Q: The target is a nucleotidyltransferase family protein from Clostridia: MDRQEILNRLMAFPYDRDEYWVITGSAMVMYGIKEHAGDIDLGCSVKMADLLESDGYLYGRTKDGNRWFKVGESIEIFESWLYGSTIKMEGFRVISLNGLIEMKEKIGREKDFKDIALIKSFLKVKEELYSGDLPQTR

The starting binder is a nanobody, numbered sequentially along its chain: EVQLVESGGGLVQPGGSLTLSCAASGSTISDYLLAWYRQAPGKKRELVAGINDEGNTKYMDSVKGRFTISRDNAKNSVYLQMNSLRAEDTAVYYCAAEESSIVGQDYWGQGTLVTVSS

Structure prediction before any mutation:
Amino acid sequence: MDRQEILNRLMAFPYDRDEYWVITGSAMVMYGIKEHAGDIDLGCSVKMADLLESDGYLYGRTKDGNRWFKVGESIEIFESWLYGSTIKMEGFRVISLNGLIEMKEKIGREKDFKDIALIKSFLKVKEELYSGDLPQTR
Amino acid sequence: EVQLVESGGGLVQPGGSLTLSCAASGSTISDYLLAWYRQAPGKKRELVAGINDEGNTKYMDSVKGRFTISRDNAKNSVYLQMNSLRAEDTAVYYCAAEESSIVGQDYWGQGTLVTVSS
């Protein structure tokens, strides 16, 4: 899925946008750091997780005890999974780039470390364009 | 790695009953969301029933009250009790063990044929 396809599917997604946020590879596509993602991955509030369960979606549990849901063929949703903050893009919440780095460090697959390098490179270019000298505290 | 093997399919009369079994090997299924799917000729594969690690269940509308999914983690197995069978229940039934794409992958059995016919 490219950026426009993600946006189109989220526009048709019948849940409150304030209750979820785009994460992982899907967030990288939203920023333009990657061209494609396999699935749409979302974090969500406890309120939205309760609604998903009430709407008849089954859930598994992560190691932290939070719920995860498969919604249709292409959407996975993870209760309360957020690091850092969110920003708005096209009216949708997306995990911040610093939050995304922390998330991928926690996942820790080889591909996630490759993704972290891409995100850091993107941040470095953005800092150079703005001449911003704020240090990255990690 | 999980391998799933279904059994218990066969020919049965309308109104009859069957129990499908799915035995897992290679790894324990205790942490998986387990499901039965079915695919009739010329139709899309559809979720029939699911059960999570807490015992919560979901059924497609047409099988509610007739089918029961259960799991036995000690036997590394999942079951589908099918009662009051109808001709439209004729399909190949697949067992699945599902996990989030972040942690792992889904695993599927080879399928077992259920035929409901006079």

How does it sit?

A: The structures here, and every verdict on binding, are computed rather than measured. In CDR1, L33 rests on target L58 and Y59. In CDR2, N52 and N56 hydrogen-bond to target Y59, E54 pairs with target R61, and K58 meets target G56 and L58.

In CDR3, E99 and D106 hold target K70, and S101 bonds to target E76. S100 lies against target W68 and F78, and I102 against target F78, W81 and I107.

Q: Take those two CDR3 serines, one against the target's aromatic rings and one bonded to its E76. What's S100R+S101D likely to do to binding?

A: Likely diminish it greatly. No reliable pose emerges, so any reason is inference: arginine may crowd the rings, and aspartate may repel target E76.

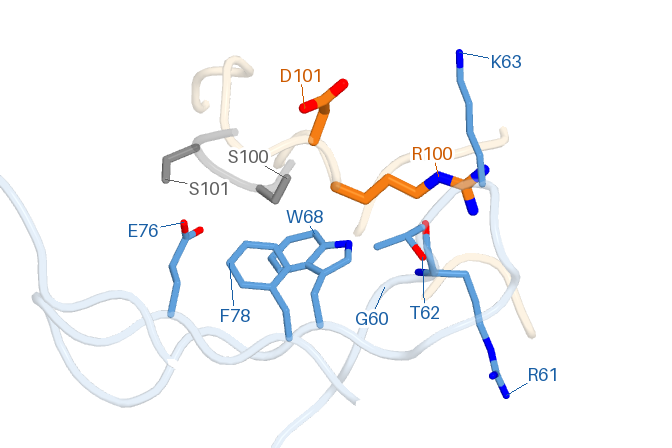
S100R+S101D laid onto the earlier pose near target W68, E76 and F78, with old side chains gray, new ones orange and target residues blue. These views use one predicted model apiece and draw its polar contacts as dashes; some don't hold up in repeat predictions, and the text doesn't count them.

Q: Binder E54 pairs with target R61, T57 in CDR2 grazes target L58, and S100 meets the rings. True or false: E54N+T57V+S100V binds less tightly than the working design.

A: True, it is predicted to bind far less tightly, and its placement is uncertain. Giving up the salt bridge may contribute, but the three edits can't be separated.

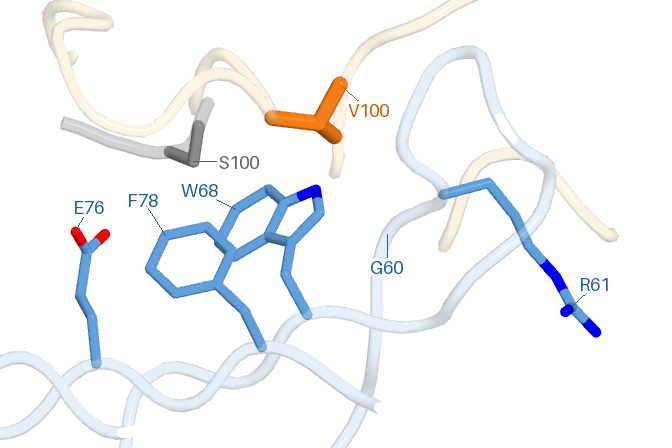
S100V laid onto the earlier pose beside target W68 and F78.

Q: G50 in CDR2 only brushes target L58, while S100 sits on target W68 and F78. Briefly: G50Y+S100R and binding?

A: Impairs it severely in the prediction, leaving no dependable pose. Both edits add bulk, and the arginine may again lack room.

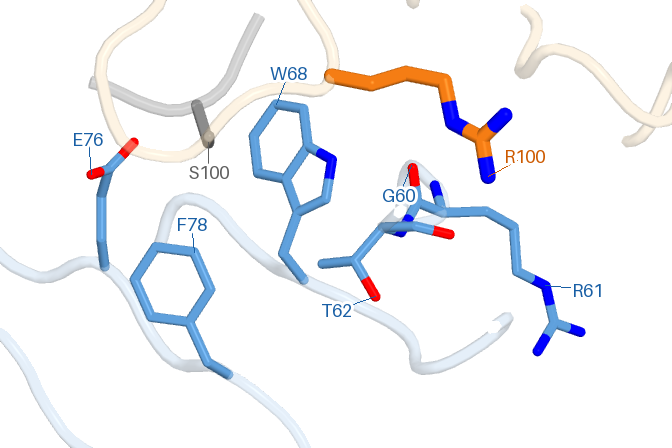
S100R overlaid on the earlier pose near target T62, W68 and F78.

Q: In CDR3, E98 skims target W68 and K70, and D106 forms a salt bridge with that lysine. What's E98Q+D106T likely to do?

A: Likely weaken binding sharply. The variant has no trustworthy placement, though removing both acids near a lysine plausibly costs electrostatic attraction.

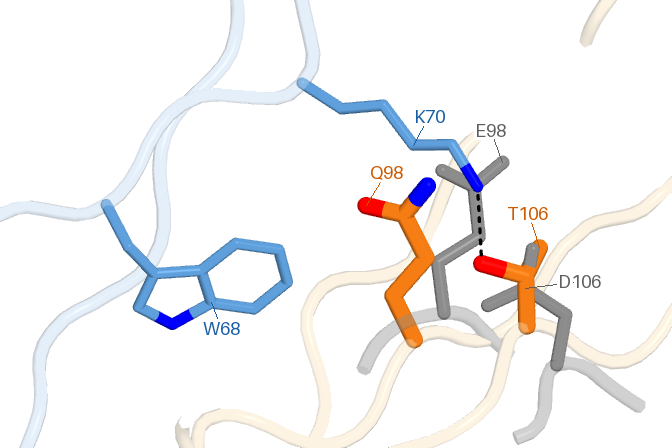
E98Q+D106T beside target W68 and K70.

Q: Back to S100 on the target's rings and S101 on its E76. True or false: S100E+S101N loosens binding.

A: True, by a wide predicted margin. Its contacts can't be read reliably, but glutamate may sit poorly against aromatic rings with an acid nearby. The start remains the working design.

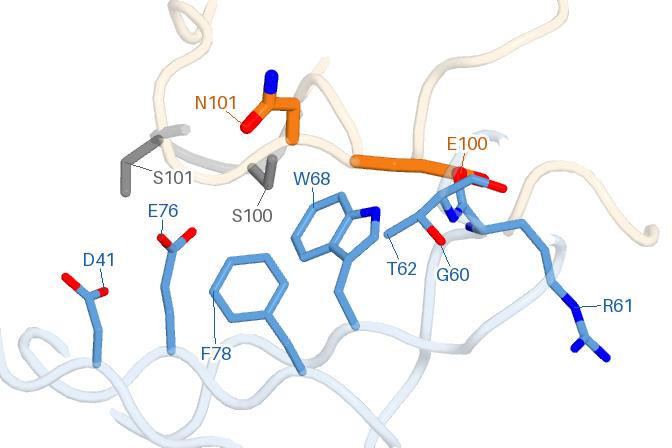
S100E+S101N laid onto the earlier pose near target W68, E76 and F78.

Q: In CDR3, E99 bonds to target K70 through its backbone, and V103 has no steady partner. Briefly: E99Y+V103F and binding?

A: Improves it, as modelled, and this becomes the working design. Y99 keeps the backbone bond, F103 settles against target F78 and W81, and the I102 backbone gains a bond to target R109. The phenyl ring probably covers aromatic surface that valine can't reach, though the tyrosine may also contribute.

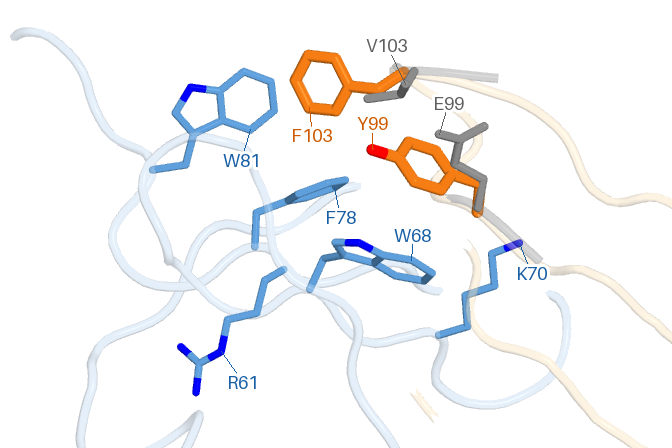
E99Y+V103F with target W68, K70, F78 and W81.

Q: Binder L33 rests on target L58 and Y59, N56 bonds to target Y59, and S101 to target E76. What's L33V+N56V+S101H likely to do?

A: Likely enhance binding, so all three carry forward. V33 touches target L58 and W68, while V56 and N52 lean on that leucine. H101 bonds to target D41 as well as E76, and Y99 reaches the backbone of target R61. Bridging two acids and surrounding the leucine may both help.

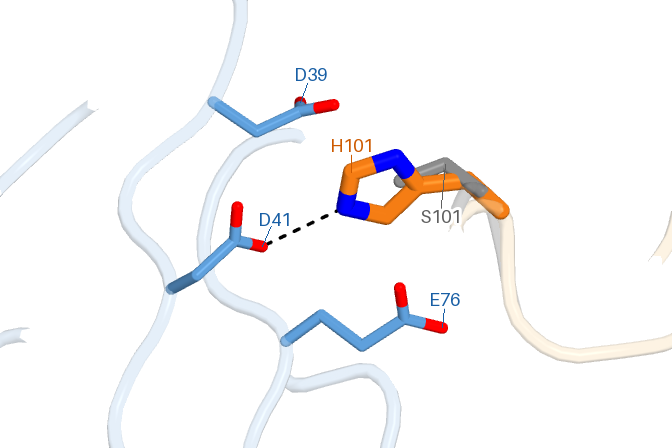
S101H near target D39, D41 and E76.

Q: Now V33 touches target L58 and W68, Y99 bonds to target R61 and K70, and H101 bridges those acids. True or false: V33L+Y99L+H101S binds less tightly than the working design.

A: True, much less tightly by prediction. L33 and S101 resume their original contacts, but L99 hardly reaches the target. Although E98 gains a salt bridge to target K70, N52 leaves target L58 and F103 loses a contact with target T62. Losing the tyrosine's bonds and the bridge between the acids may explain the drop.

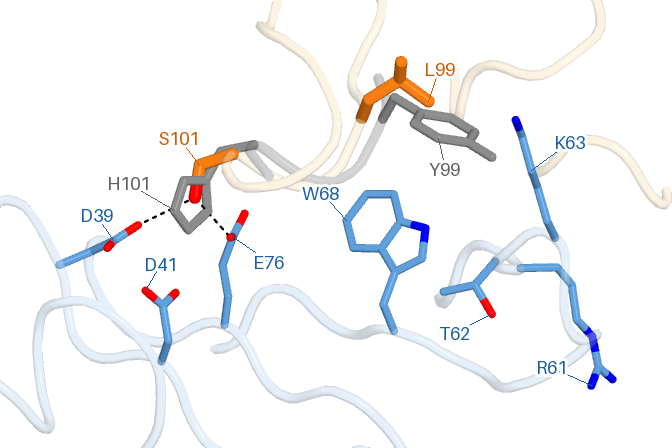
Y99L+H101S near target D41, R61, W68 and E76.

Q: S100 lies on the target's rings, and H101 bonds to its D41 and E76. Briefly: S100V+H101K and binding?

A: A large computed loss. V100 keeps the ring contacts, and K101 pairs with target D39 but lacks histidine's hydrogen bonds. Y99 also lets go of target R61, and F103 of target T62. A positive charge apparently can't make up for a changed loop fit.

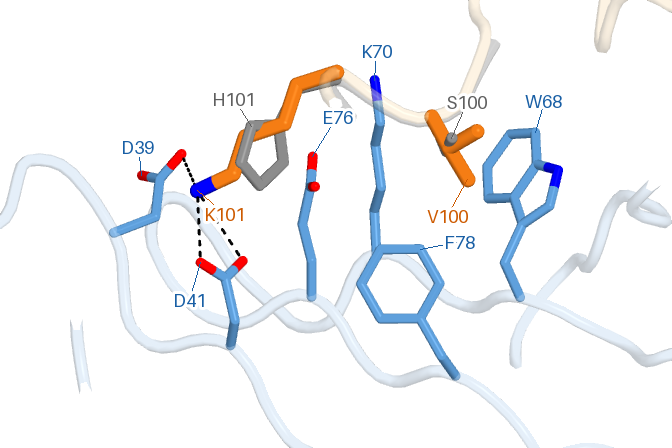
S100V+H101K with target D39, D41, W68, E76 and F78.

Q: Y99 bonds to target R61 and K70, H101 to the two acids, and D106 pairs with target K70. What's Y99G+H101R+D106T likely to do?

A: Likely diminish binding. R101 forms salt bridges with target D39, D41 and E76, and G99 keeps only the backbone bond. T106 scarcely meets target K70, which pairs with binder E98 instead. Losing the tyrosine and aspartate may outweigh the new pairings.

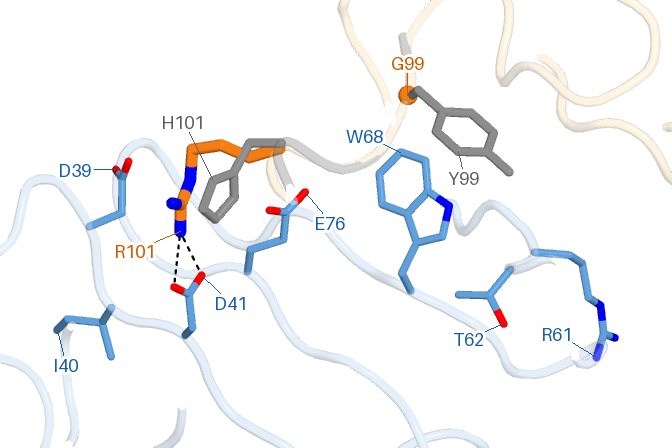
Y99G+H101R among target D39, D41, R61 and E76.

Q: I51 in CDR2 grazes target L58, and E98 skims target W68 and K70. True or false: I51M+E98R weakens binding.

A: True, it is expected to bind far more weakly, with no credible pose. Arginine might repel target K70, but the faint original contacts explain little.

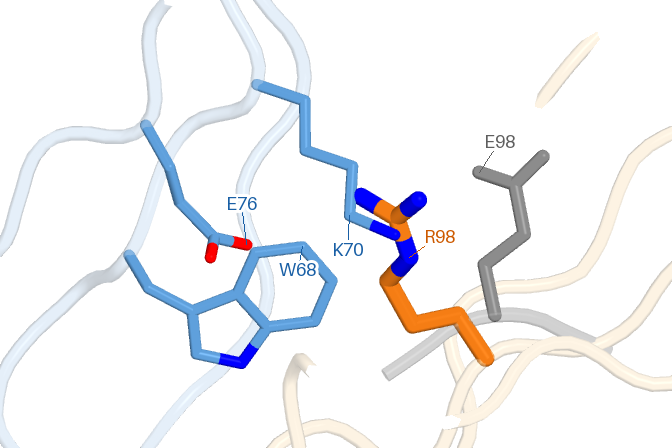
E98R laid onto the earlier pose near target W68, K70 and E76.

Q: V56 leans on target L58, S100 on the target's rings, and H101 bonds to its acids. Briefly: V56S+S100P+H101R and binding?

A: Impairs it, by prediction. S56 makes only glancing contact, while P100 stays on the rings. R101 pairs with target D39 and keeps the backbone bond to target E76, but misses target D41. Y99 loses target R61 and F103 loses target T62, suggesting that the loop sits less well.

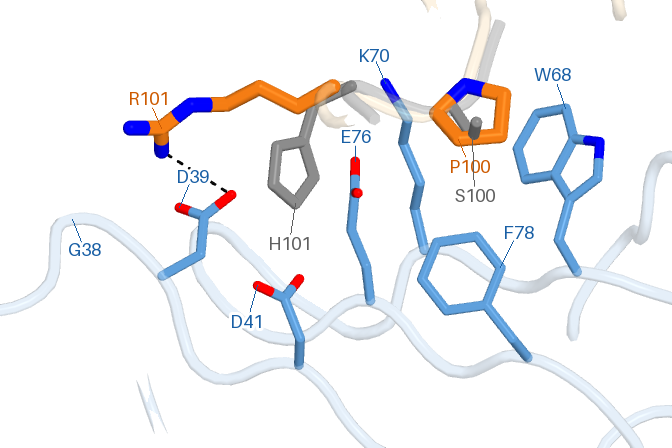
S100P+H101R beside target D39, W68, E76 and F78.

Q: With V56 on target L58, Y99 bonded to target R61 and K70, and H101 on the acids, what's V56R+Y99G+H101R likely to do?

A: Likely reduce binding. R56 touches target Y59 and pairs with target E53, R101 pairs with target D39 and E76, and G99 retains its backbone bond. Added salt bridges again fall short, perhaps because glycine removes a ring and makes the loop more flexible.

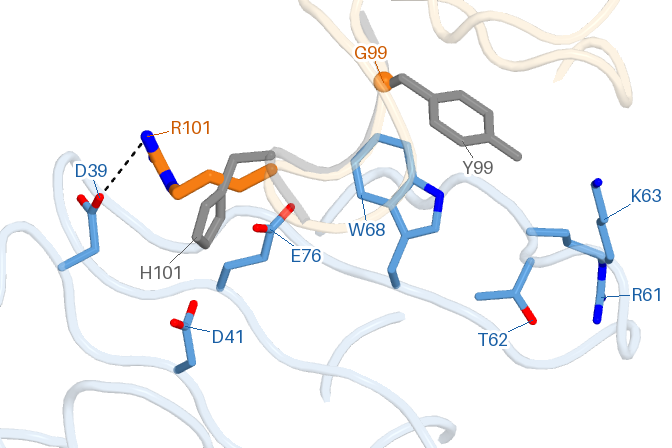
Y99G+H101R near target D39, R61, W68 and E76.

Q: G50 only brushes target L58, and E98 skims target W68 and K70. True or false: G50W+E98L binds less tightly than the working design.

A: False; it is predicted to bind more tightly, and both edits are kept. W50 covers target L58 and Y59, L98 also reaches that leucine, and Y99 now rests on target W68. N52 and V56 come off target L58, and E54 loses a hydrogen bond to target Y59. Fuller burial of this hydrophobic patch probably repays those losses.

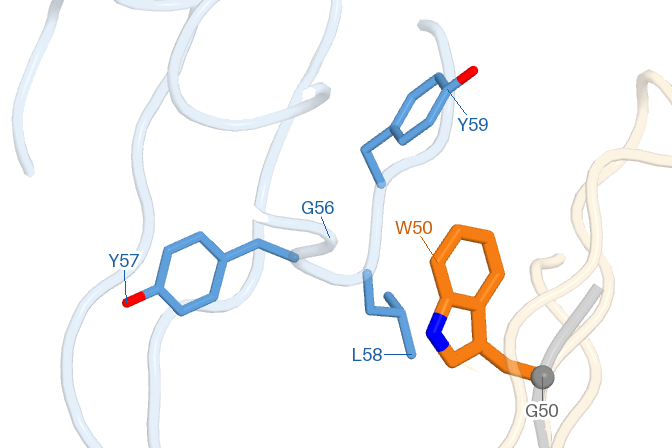
G50W beside target G56, Y57, L58 and Y59.

Q: V33 touches target L58 and W68, and S100 target W68 and F78. Briefly: V33A+S100G and binding?

A: Modelled binding falls. A33 retains only target W68, and G100 is nearly out of contact. Trimming both side chains probably leaves gaps.

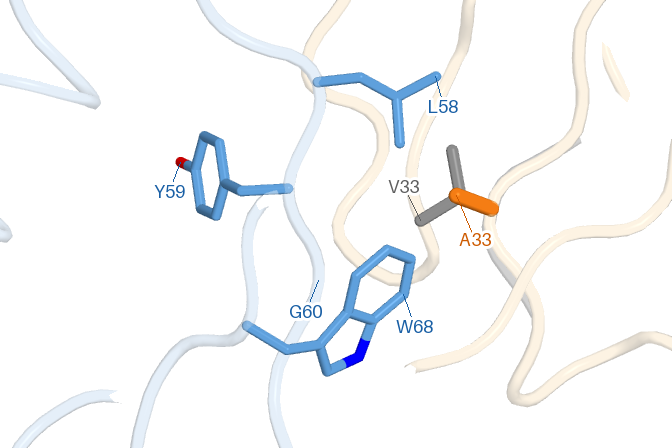
V33A near target L58, Y59 and W68.

Q: V33 meets target L58 and W68. I102 and F103 share target F78 and W81, and reach its I107 and T62 respectively. What's V33I+I102Q+F103H likely to do?

A: Likely diminish binding greatly. I33 spreads onto target Y59 and G60. Q102 stays on the rings, touches target T24 and bonds to target D41 and R109, but loses target I107. H103 keeps only target W81. Meanwhile L98 leaves target L58, Y99 leaves target W68, and H101 trades target D41 for D39. Polar side chains probably suit the aromatic patch poorly, though the larger I33 may also shift its neighbours.

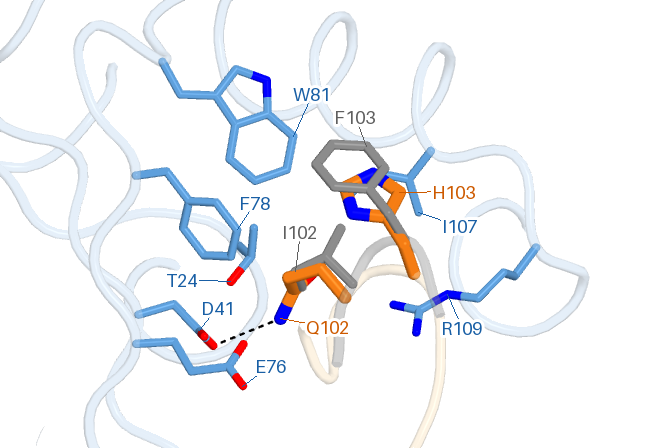
I102Q+F103H with target T24, D41, F78, W81 and I107.

Q: Which design comes out best overall?

A: The one carrying L33V+G50W+N56V+E98L+E99Y+S101H+V103F. It is predicted to bind far better than the start, with a confidently modelled interface.

Its sequence is: EVQLVESGGGLVQPGGSLTLSCAASGSTISDYVLAWYRQAPGKKRELVAWINDEGVTKYMDSVKGRFTISRDNAKNSVYLQMNSLRAEDTAVYYCAALYSHIFGQDYWGQGTLVTVSS

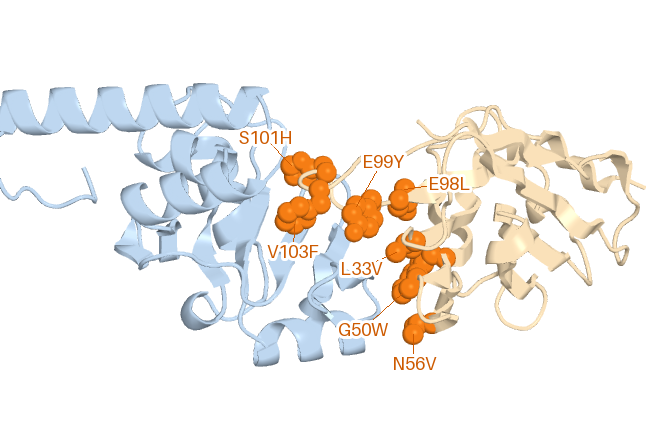
The whole final complex, with the target pale blue, the binder pale orange and side chains that differ from the start as orange spheres.

Q: What does this target want from a binder?

A: The predictions favor hydrophobic cover on two patches. Around target L58, Y59 and W68, that means valine at binder positions 33 and 56, leucine at 98, and aromatic rings at 50 and 99. On target F78 and W81, it means binder I102 and F103. Between them, they favor a small serine at 100 and a histidine at 101 that engages target D41 and E76. Binder N52 keeps its bond to the backbone of target Y59, and the acids E54 and D106 keep their salt bridges to target R61 and K70.

They disfavor variants that replace S100, strip the ring from 99, put arginine at 98, make 102 and 103 polar, or trade H101 for lysine or arginine, even when new salt bridges form. Every variant combines edits, so these preferences are firmer for the combinations than for any single position.